The target is a bacterial EndoU nuclease domain-containing protein from Bacillota, possibly just one domain of it. Its binding site is a largely helical surface, with contributions from loops and a strand.

Target sequence: MLGGALDLTGAGGAKLDKTLMKELAESGVKYNADDVVMITKTVDGKLLWLEKGNASSGLKHIVDGHAVHFADKGITDIPSLLNKVLNTTPIKTGSSAKGLYADYLINGIKYRVAYGTNGYIVSFYPID

Starting nanobody (VHH): EVQLVESGGGLVQAGGSLRLSCVASGIGADVNYMAWYRQPPGNERDWVATIVKDKISYADSVKGRFTVSRDNAKNTLYLQMNSLEPEDTATYYCWDLIKVIWGQGTLVTVSS

Backbone model:
Amino acid sequence: MLGGALDLTGAGGAKLDKTLMKELAESGVKYNADDVVMITKTVDGKLLWLEKGNASSGLKHIVDGHAVHFADKGITDIPSLLNKVLNTTPIKTGSSAKGLYADYLINGIKYRVAYGTNGYIVSFYPID
Amino acid sequence: EVQLVESGGGLVQAGGSLRLSCVASGIGADVNYMAWYRQPPGNERDWVATIVKDKISYADSVKGRFTVSRDNAKNTLYLQMNSLEPEDTATYYCWDLIKVIWGQGTLVTVSS
């Protein structure tokens, strides 16, 4: 049973959309298929994905920098939250020397998602 | 594939102690980025504690009573629970933040 706000069965964390994974595989971008923990299309149709990553990018980078901040807000399943966030309309978008970003407002909390032009998610964090 | 299995739950009287274990097994298993959650009967799951490398954080409701530790040689995460209260009754789960997997849970019942 599997119930709860997150999948508590132990059968796997966030589910990966098989159609989107196929789209990513066919896109020609570099990615580590075994490390993908979240994939989605934004409301404007851009394919974005999160990998387990490393100290500089991806889920490890997010957790190293922000796990306690997310936990203080009652969030530990970061990929699932990111999926929900990316399925809303951003309040701001932009670019910097480090790549692209989009900001979101969800239940009174502002978030920034940083990502590369190919759709690789670099970071995700509350910006209050 | 990595699996997480919790153990050590049981019935204990208020004021008592229990130690829970979460063993990570399989190729690539580790306990470097872990959390404990609990789900009281009929309620949502609640965050209990997080250990990320050497940084440990606790929910306010358990600070001072619960201690997280690990044994990397055994790929095992521990939750030492002291001064237990009936409100601590729940199924306790470990969660790997990076591999995005849950354990199957272990039931703790604290009676008055």
């Amino acid at each position: 049973m599997l119930g709860g706000a997150l999948d508590l069965t132990g059968a796997g964390g966030a589910k990966l959309d098989k159609t989107l994974m196929k789209e990513l595989a066919e896109s020609g971008v570099k990615y580590n298929a075994d490390d993908v923990v979240m994939i989605t299309k934004t409301v404007d149709g851009k394919l974005l994905w999160l990998e387990k990553g490393n100290a500089s990018s991806g889920l490890k980078h997010i957790v190293d920098g922000h796990a306690v901040h997310f936990a203080d807000k009652g969030i530990t399943d970061i990929p699932s939250l990111l999926n929900k966030v990316l399925n809303t309309t951003p309040i701001k978008t932009g670019s910097s020397a480090k790549g692209l970003y989009a900001d979101y407002l969800i239940n009174g909390i502002k978030y920034r998602v940083a990502y590369g032009t190919n759709g690789y998610i670099v970071s995700f964090y509350p910006i209050d | 594939e990595v699996q997480l299995v919790e153990s050590g739950g049981g019935l204990v009287q208020a004021g008592g102690s229990l130690r829970l274990s979460c063993v990570a097994s399989g190729i690539g298993a580790d306990v470097n980025y872990m959390a404990w959650y609990r789900q009281p009967p009929g309620n949502e799951r609640d965050w209990v504690a997080t250990i990320v490398k050497d940084k440990i954080s606790y929910a306010d409701s358990v600070k001072g009573r619960f201690t997280v530790s690990r044994d990397n040689a055994k790929n095992t995460l521990y939750l030492q629970m002291n001064s237990l209260e009936p409100e601590d009754t729940a199924t306790y789960y470990c969660w790997d933040l990076i591999k995005v997997i849950w354990g199957q849970g272990t039931l703790v019942t604290v009676s008055s």

Residues are numbered sequentially along each chain, not by an antibody scheme. All structures are computed, and each reported effect comes from a model's assessment of the interface rather than from measurement.

At the start, the binder's Y33, V52, L97 and I98 gather around the target's helical V63, with the target's K60 and D64 nearby. The binder's Y37 and W95 meet the target's loop at T76. Each trial mutates the parent sequence, meaning the best design so far.

The first trial changes S to T at position 57, in CDR2. Should it be adopted, the target is predicted to be held about equally tightly. Both side chains rest against the target's V68, and the extra methyl group finds no new partner. The parent sequence keeps serine.

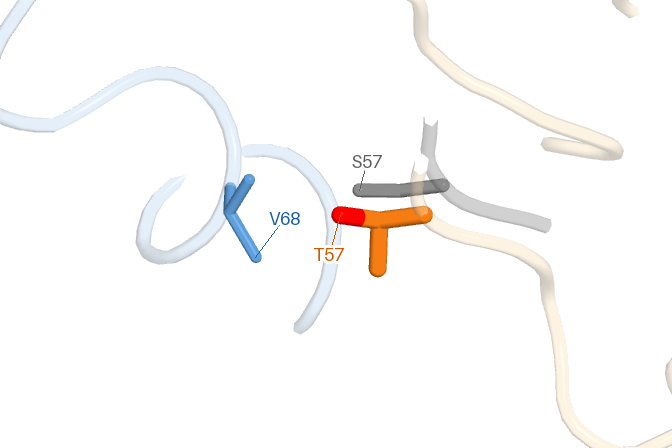
S to T at position 57 beside the target's V68, with the old side chain in gray, the new one in orange and target residues in blue. These views use one predicted model apiece and draw its polar contacts as dashes; only those that persist from model to model count as bonds in the text.

V to I at position 52, also in CDR2, is likely a wash. Valine touches the target's V63, whereas the longer isoleucine meets A67 and the binder repositions. Its K55 reaches the target's V68, while its W95 and I98 lose the target's T76 and K52, respectively. These exchanges appear to cancel, and valine stays.

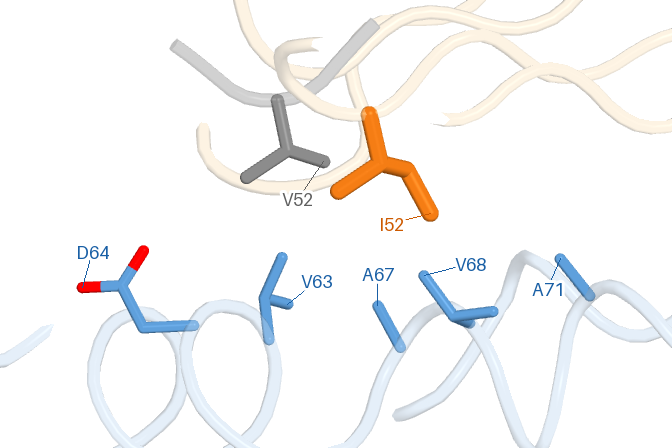
V to I at position 52, with the target's V63, A67 and V68.

Once K to R at position 53 is adopted, the binder is predicted to bind more tightly. Either CDR2 side chain forms a salt bridge with the target's D64. Arginine's flat guanidinium group may pair better with the carboxylate, though the contacts alone do not show why it is preferred. R53 enters the parent sequence.

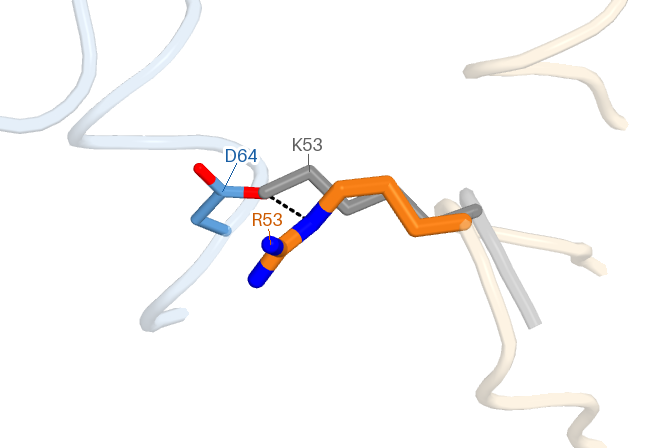
K to R at position 53, with the target's D64.

With K to E at position 99, in CDR3, the binder may well bind more avidly, according to the model. Lysine has no lasting partner, while glutamate lies against the target's K52 and forms a salt bridge. The gain could come from that attraction or from removing a positive charge near K52. E99 is carried forward.

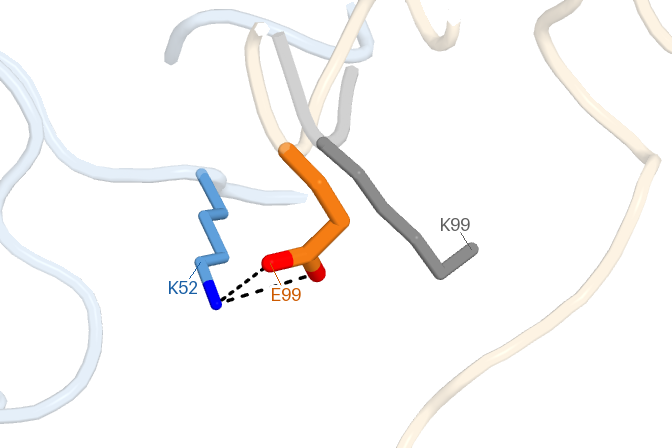
K to E at position 99, with the target's K52.

When N to R at position 32, S to K at position 57 and V to L at position 100 are applied together, binding is predicted to strengthen. Position 32, in CDR1, has no regular partner either way, and K57 still leans on the target's V68. In CDR3, V100 touches the target's G12, G13 and P79, whereas L100 meets V37 and P79. That nonpolar setting plausibly suits leucine, but no single mutation can take the credit. All three are kept.

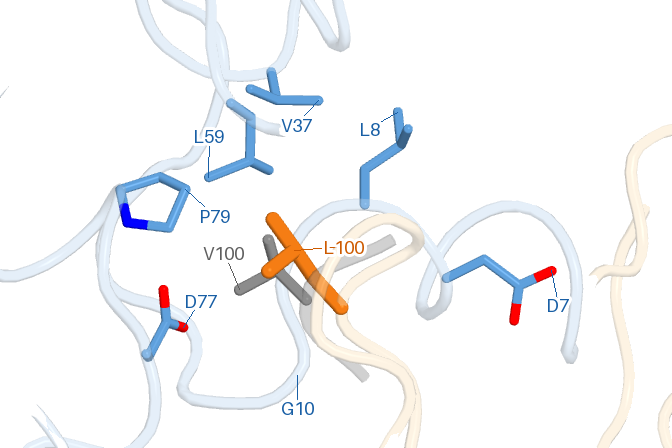
V to L at position 100, with target residues including V37 and P79.

Should V to N at position 52 be adopted, the target is expected to be held more weakly. Valine sits against the target's V63 and D64. Asparagine still touches D64 and hydrogen-bonds to the backbone of both, but those bonds may not repay the cost of taking an amide out of water and losing nonpolar contact with V63. Valine remains.

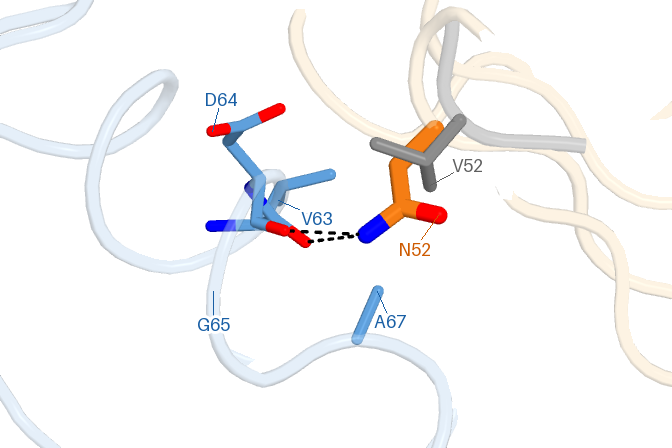
V to N at position 52, with the target's V63 and D64.

A to H at position 29, in CDR1, is likely a setback. Alanine makes no consistent contact, and histidine only grazes the target's K60. Elsewhere the binder's Y33 gains a hydrogen bond to the target's D64, and its L100 reaches L59. These contacts do not explain the decline, and the mutation is dropped.

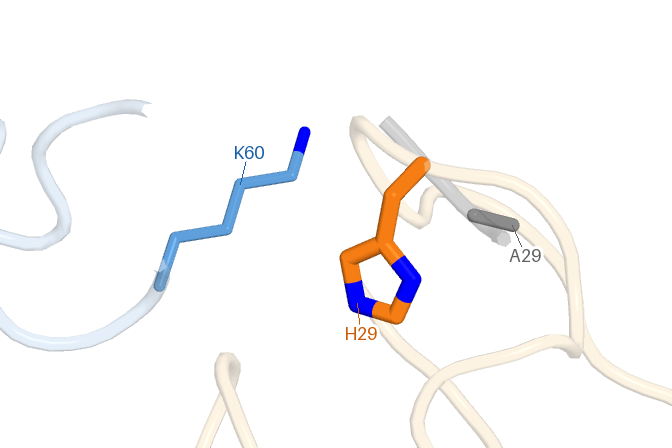
A to H at position 29 near the target's K60, with the old binder laid onto the new pose.

Once I to P at position 56 and Y to P at position 58 are adopted, the model has the binder gripping more tightly. Neither CDR2 position engages the target before or after, so contacts offer no explanation. Proline restricts the backbone and might steady this stretch around K57. Both join the parent sequence, their separate effects unknown.

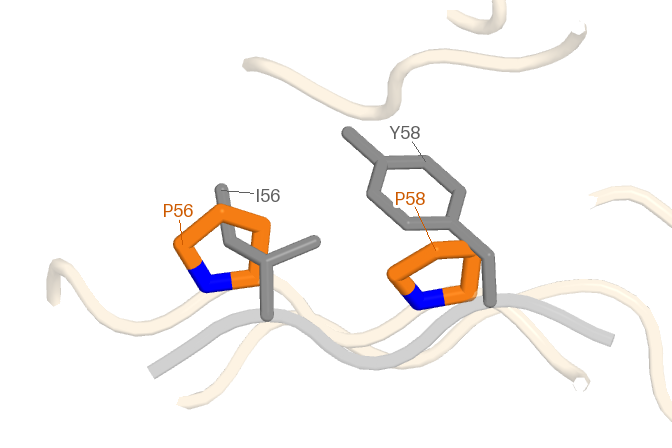
I to P at position 56 and Y to P at position 58, with no target residue close enough to be drawn.

With L to Y at position 100, predicted binding is far less avid. Leucine here touches the target's P79. Tyrosine extends to V37 and D77 as well, and hydrogen-bonds to D77, S80 and the backbone of A14. But the binder moves: despite some gains elsewhere, its W95 loses a hydrogen bond to the backbone of the target's T76, and its I98 leaves the target's K52. The large ring seems to win local contacts at the expense of the overall fit, and leucine stays.

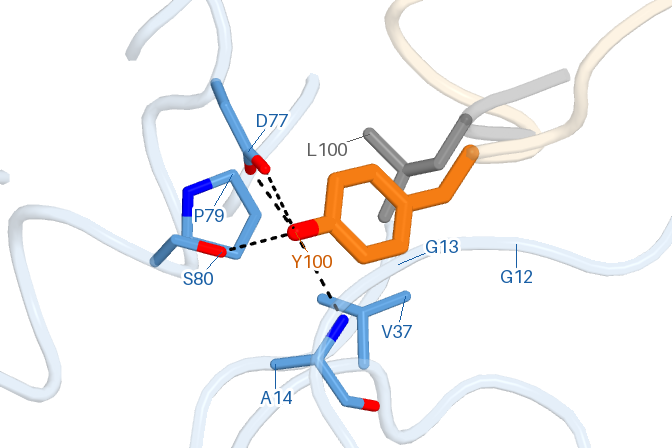
L to Y at position 100, with the target's A14, V37, D77, P79 and S80.

When Y to N at position 33 and I to Y at position 98 are applied, binding is expected to weaken sharply. In CDR1, Y33 spans the target's K60 and V63, but asparagine retains only V63. In CDR3, I98 nestles among the target's K52, L59, K60 and V63, and tyrosine gives up V63. The binder reorients, trading the salt bridge from its R53 to D64 for one from its K55 to D72. Either mutation could be responsible, and neither is kept.

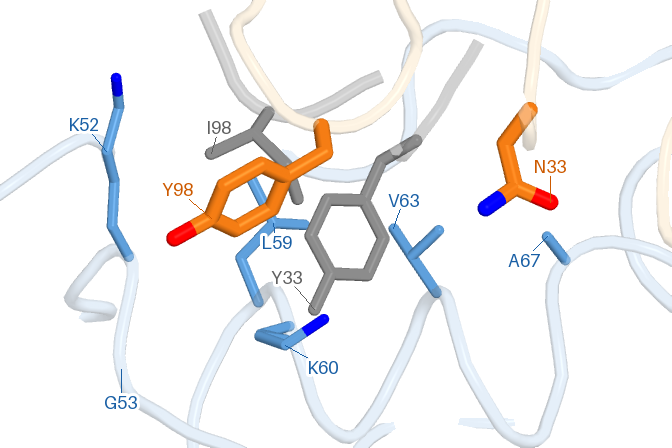
I to Y at position 98 and Y to N at position 33, with the target's K52, L59, K60 and V63.

Should R to D at position 53 and I to T at position 98 be adopted, the modelled hold on the target becomes much weaker. Aspartate loses the salt bridge to the target's D64 and would be expected to repel it. The smaller, more polar threonine retains only V63 of isoleucine's partners, and the binder settles differently. Both changes plausibly contribute, and the parent sequence stands.

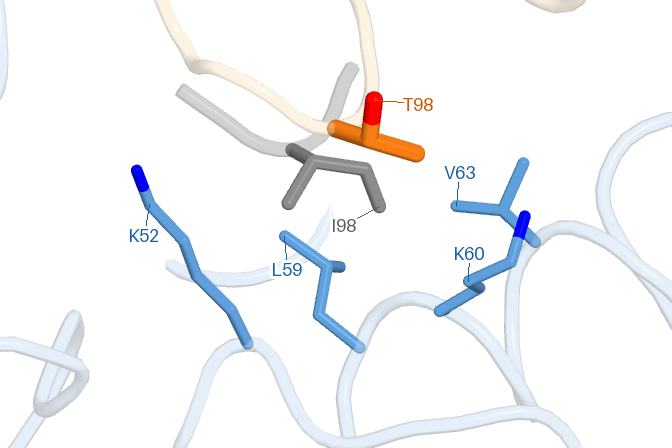
I to T at position 98, with the target's K52, L59, K60 and V63.

Combining R to W at position 53, I to M at position 98 and L to M at position 100 is likely a step backward. W53 hydrogen-bonds to the target's D64 but has no charge to pair with it. M98 loses the target's V63, while M100 keeps P79 and adds V37. The lost salt bridge and thinner coverage of V63 are possible causes that cannot be separated here. None of the mutations is retained.

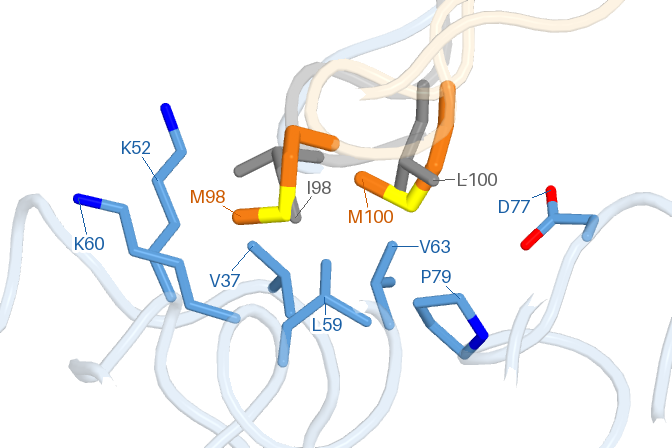
I to M at position 98 and L to M at position 100, with the target's V37, V63 and P79 among the residues drawn.

Once V to W at position 52 and I to E at position 98 are adopted, the binder is predicted to bind far more loosely. Both original residues touch the target's V63, but the model cannot place the variant reliably, so its contacts are unknown. Tryptophan may be too bulky, or glutamate too polar beside V63 and L59. The pair is discarded.

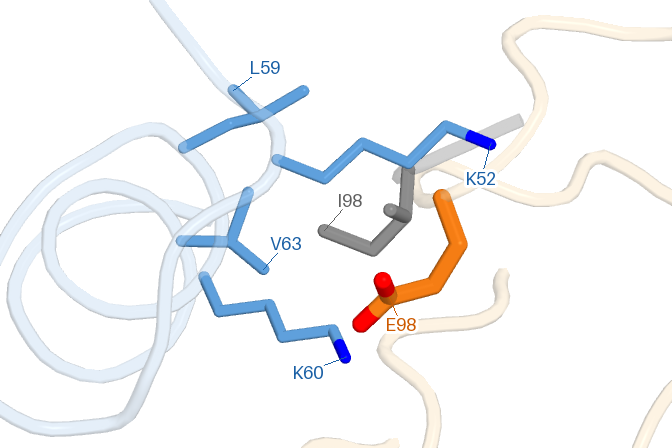
I to E at position 98 by the target's K52, L59, K60 and V63, with the variant laid onto the earlier design's pose.

With E to G at position 99, the binder may well bind just as before, by the model's estimate. Glycine gives up both the contact and the salt bridge with the target's K52, while the binder's R32 no longer sits near the like-charged K60. The salt bridge seems dispensable, so the earlier gain may owe more to removing lysine. Glutamate stays.

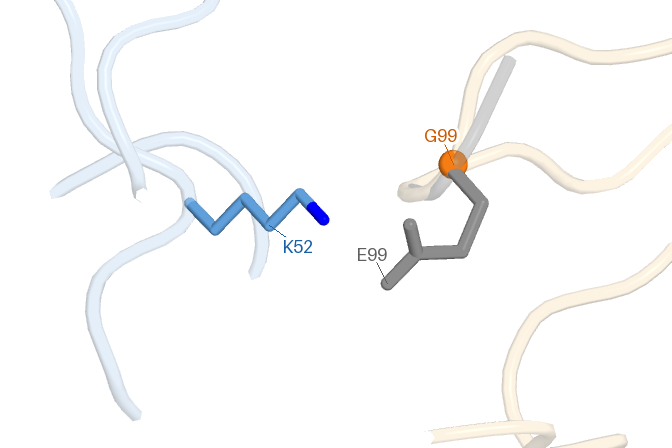
E to G at position 99, with the target's K52.

When E to W at position 99 is applied, predicted binding persists essentially unchanged. Tryptophan lies against the target's K52 without a salt bridge. The binder's W95 picks up the target's G12, and its R32 again parts from K60. Position 99 appears to tolerate very different sizes, and the parent sequence is unchanged.

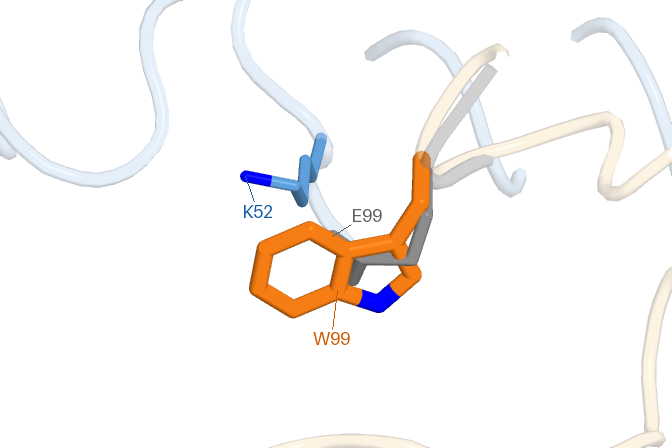
E to W at position 99, with the target's K52.

Should R to S at position 53 and W to E at position 95 be adopted, the target is expected to be held far more weakly. Serine reduces the salt bridge with the target's D64 to a hydrogen bond. In CDR3, W95 covers the target's T76 and D77 and hydrogen-bonds to the T76 backbone; glutamate does none of this and may be repelled by D77. The binder's W102 also loses T76. The damage cannot be assigned to one mutation, and both are dropped.

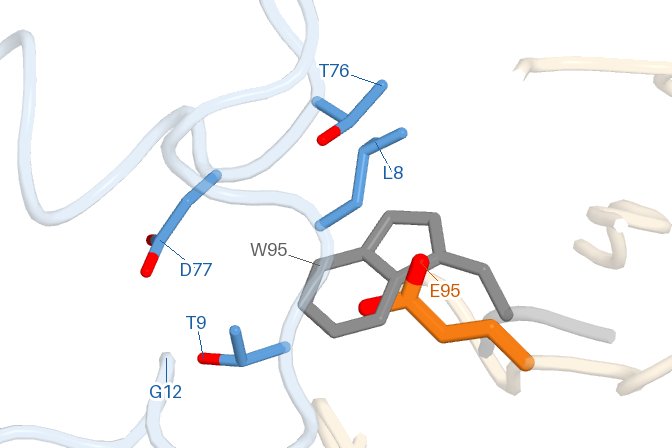
W to E at position 95, with target residues including T76 and D77.

The best design overall carries R32, R53, P56, K57, P58, E99 and L100. It is predicted to bind far better than the starting nanobody, with a confidently modelled interface.

Final sequence: EVQLVESGGGLVQAGGSLRLSCVASGIGADVRYMAWYRQPPGNERDWVATIVRDKPKPADSVKGRFTVSRDNAKNTLYLQMNSLEPEDTATYYCWDLIELIWGQGTLVTVSS

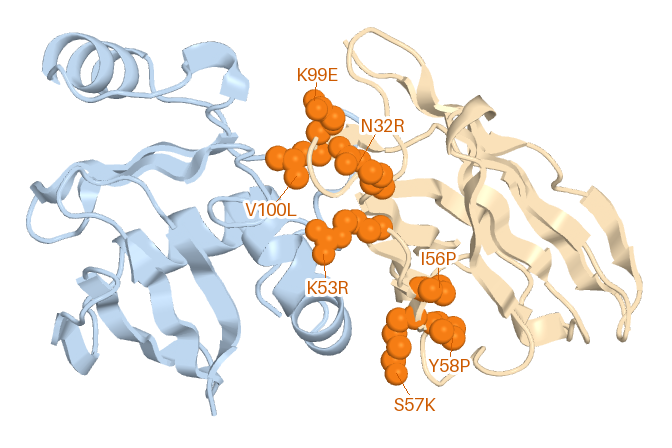
The whole final complex, with the target in pale blue, the binder in pale orange and side chains that differ from the start as orange spheres.

For this target, the predictions favor nonpolar cover around V63, supplied by the binder's Y33, V52, L97 and I98, and an arginine at position 53 to pair with the target's D64. Binder position 52 accepts valine or isoleucine but fares worse with asparagine. The binder's aromatic Y37, W95 and W102 meet the target's T76, while its W47 and K57 lie against V68. Y33, W95 and I98 look worth preserving, although they are only ever replaced alongside other mutations.

The predictions also favor a moderately sized aliphatic residue at position 100, by the target's P79, and the proline pair at positions 56 and 58. Position 99 accepts glutamate, glycine or tryptophan, with lysine less favored. They argue against tyrosine at position 100, histidine at position 29, and combinations that sacrifice the D64 salt bridge or uncover V63. Extra hydrogen bonds do not by themselves signal a better design.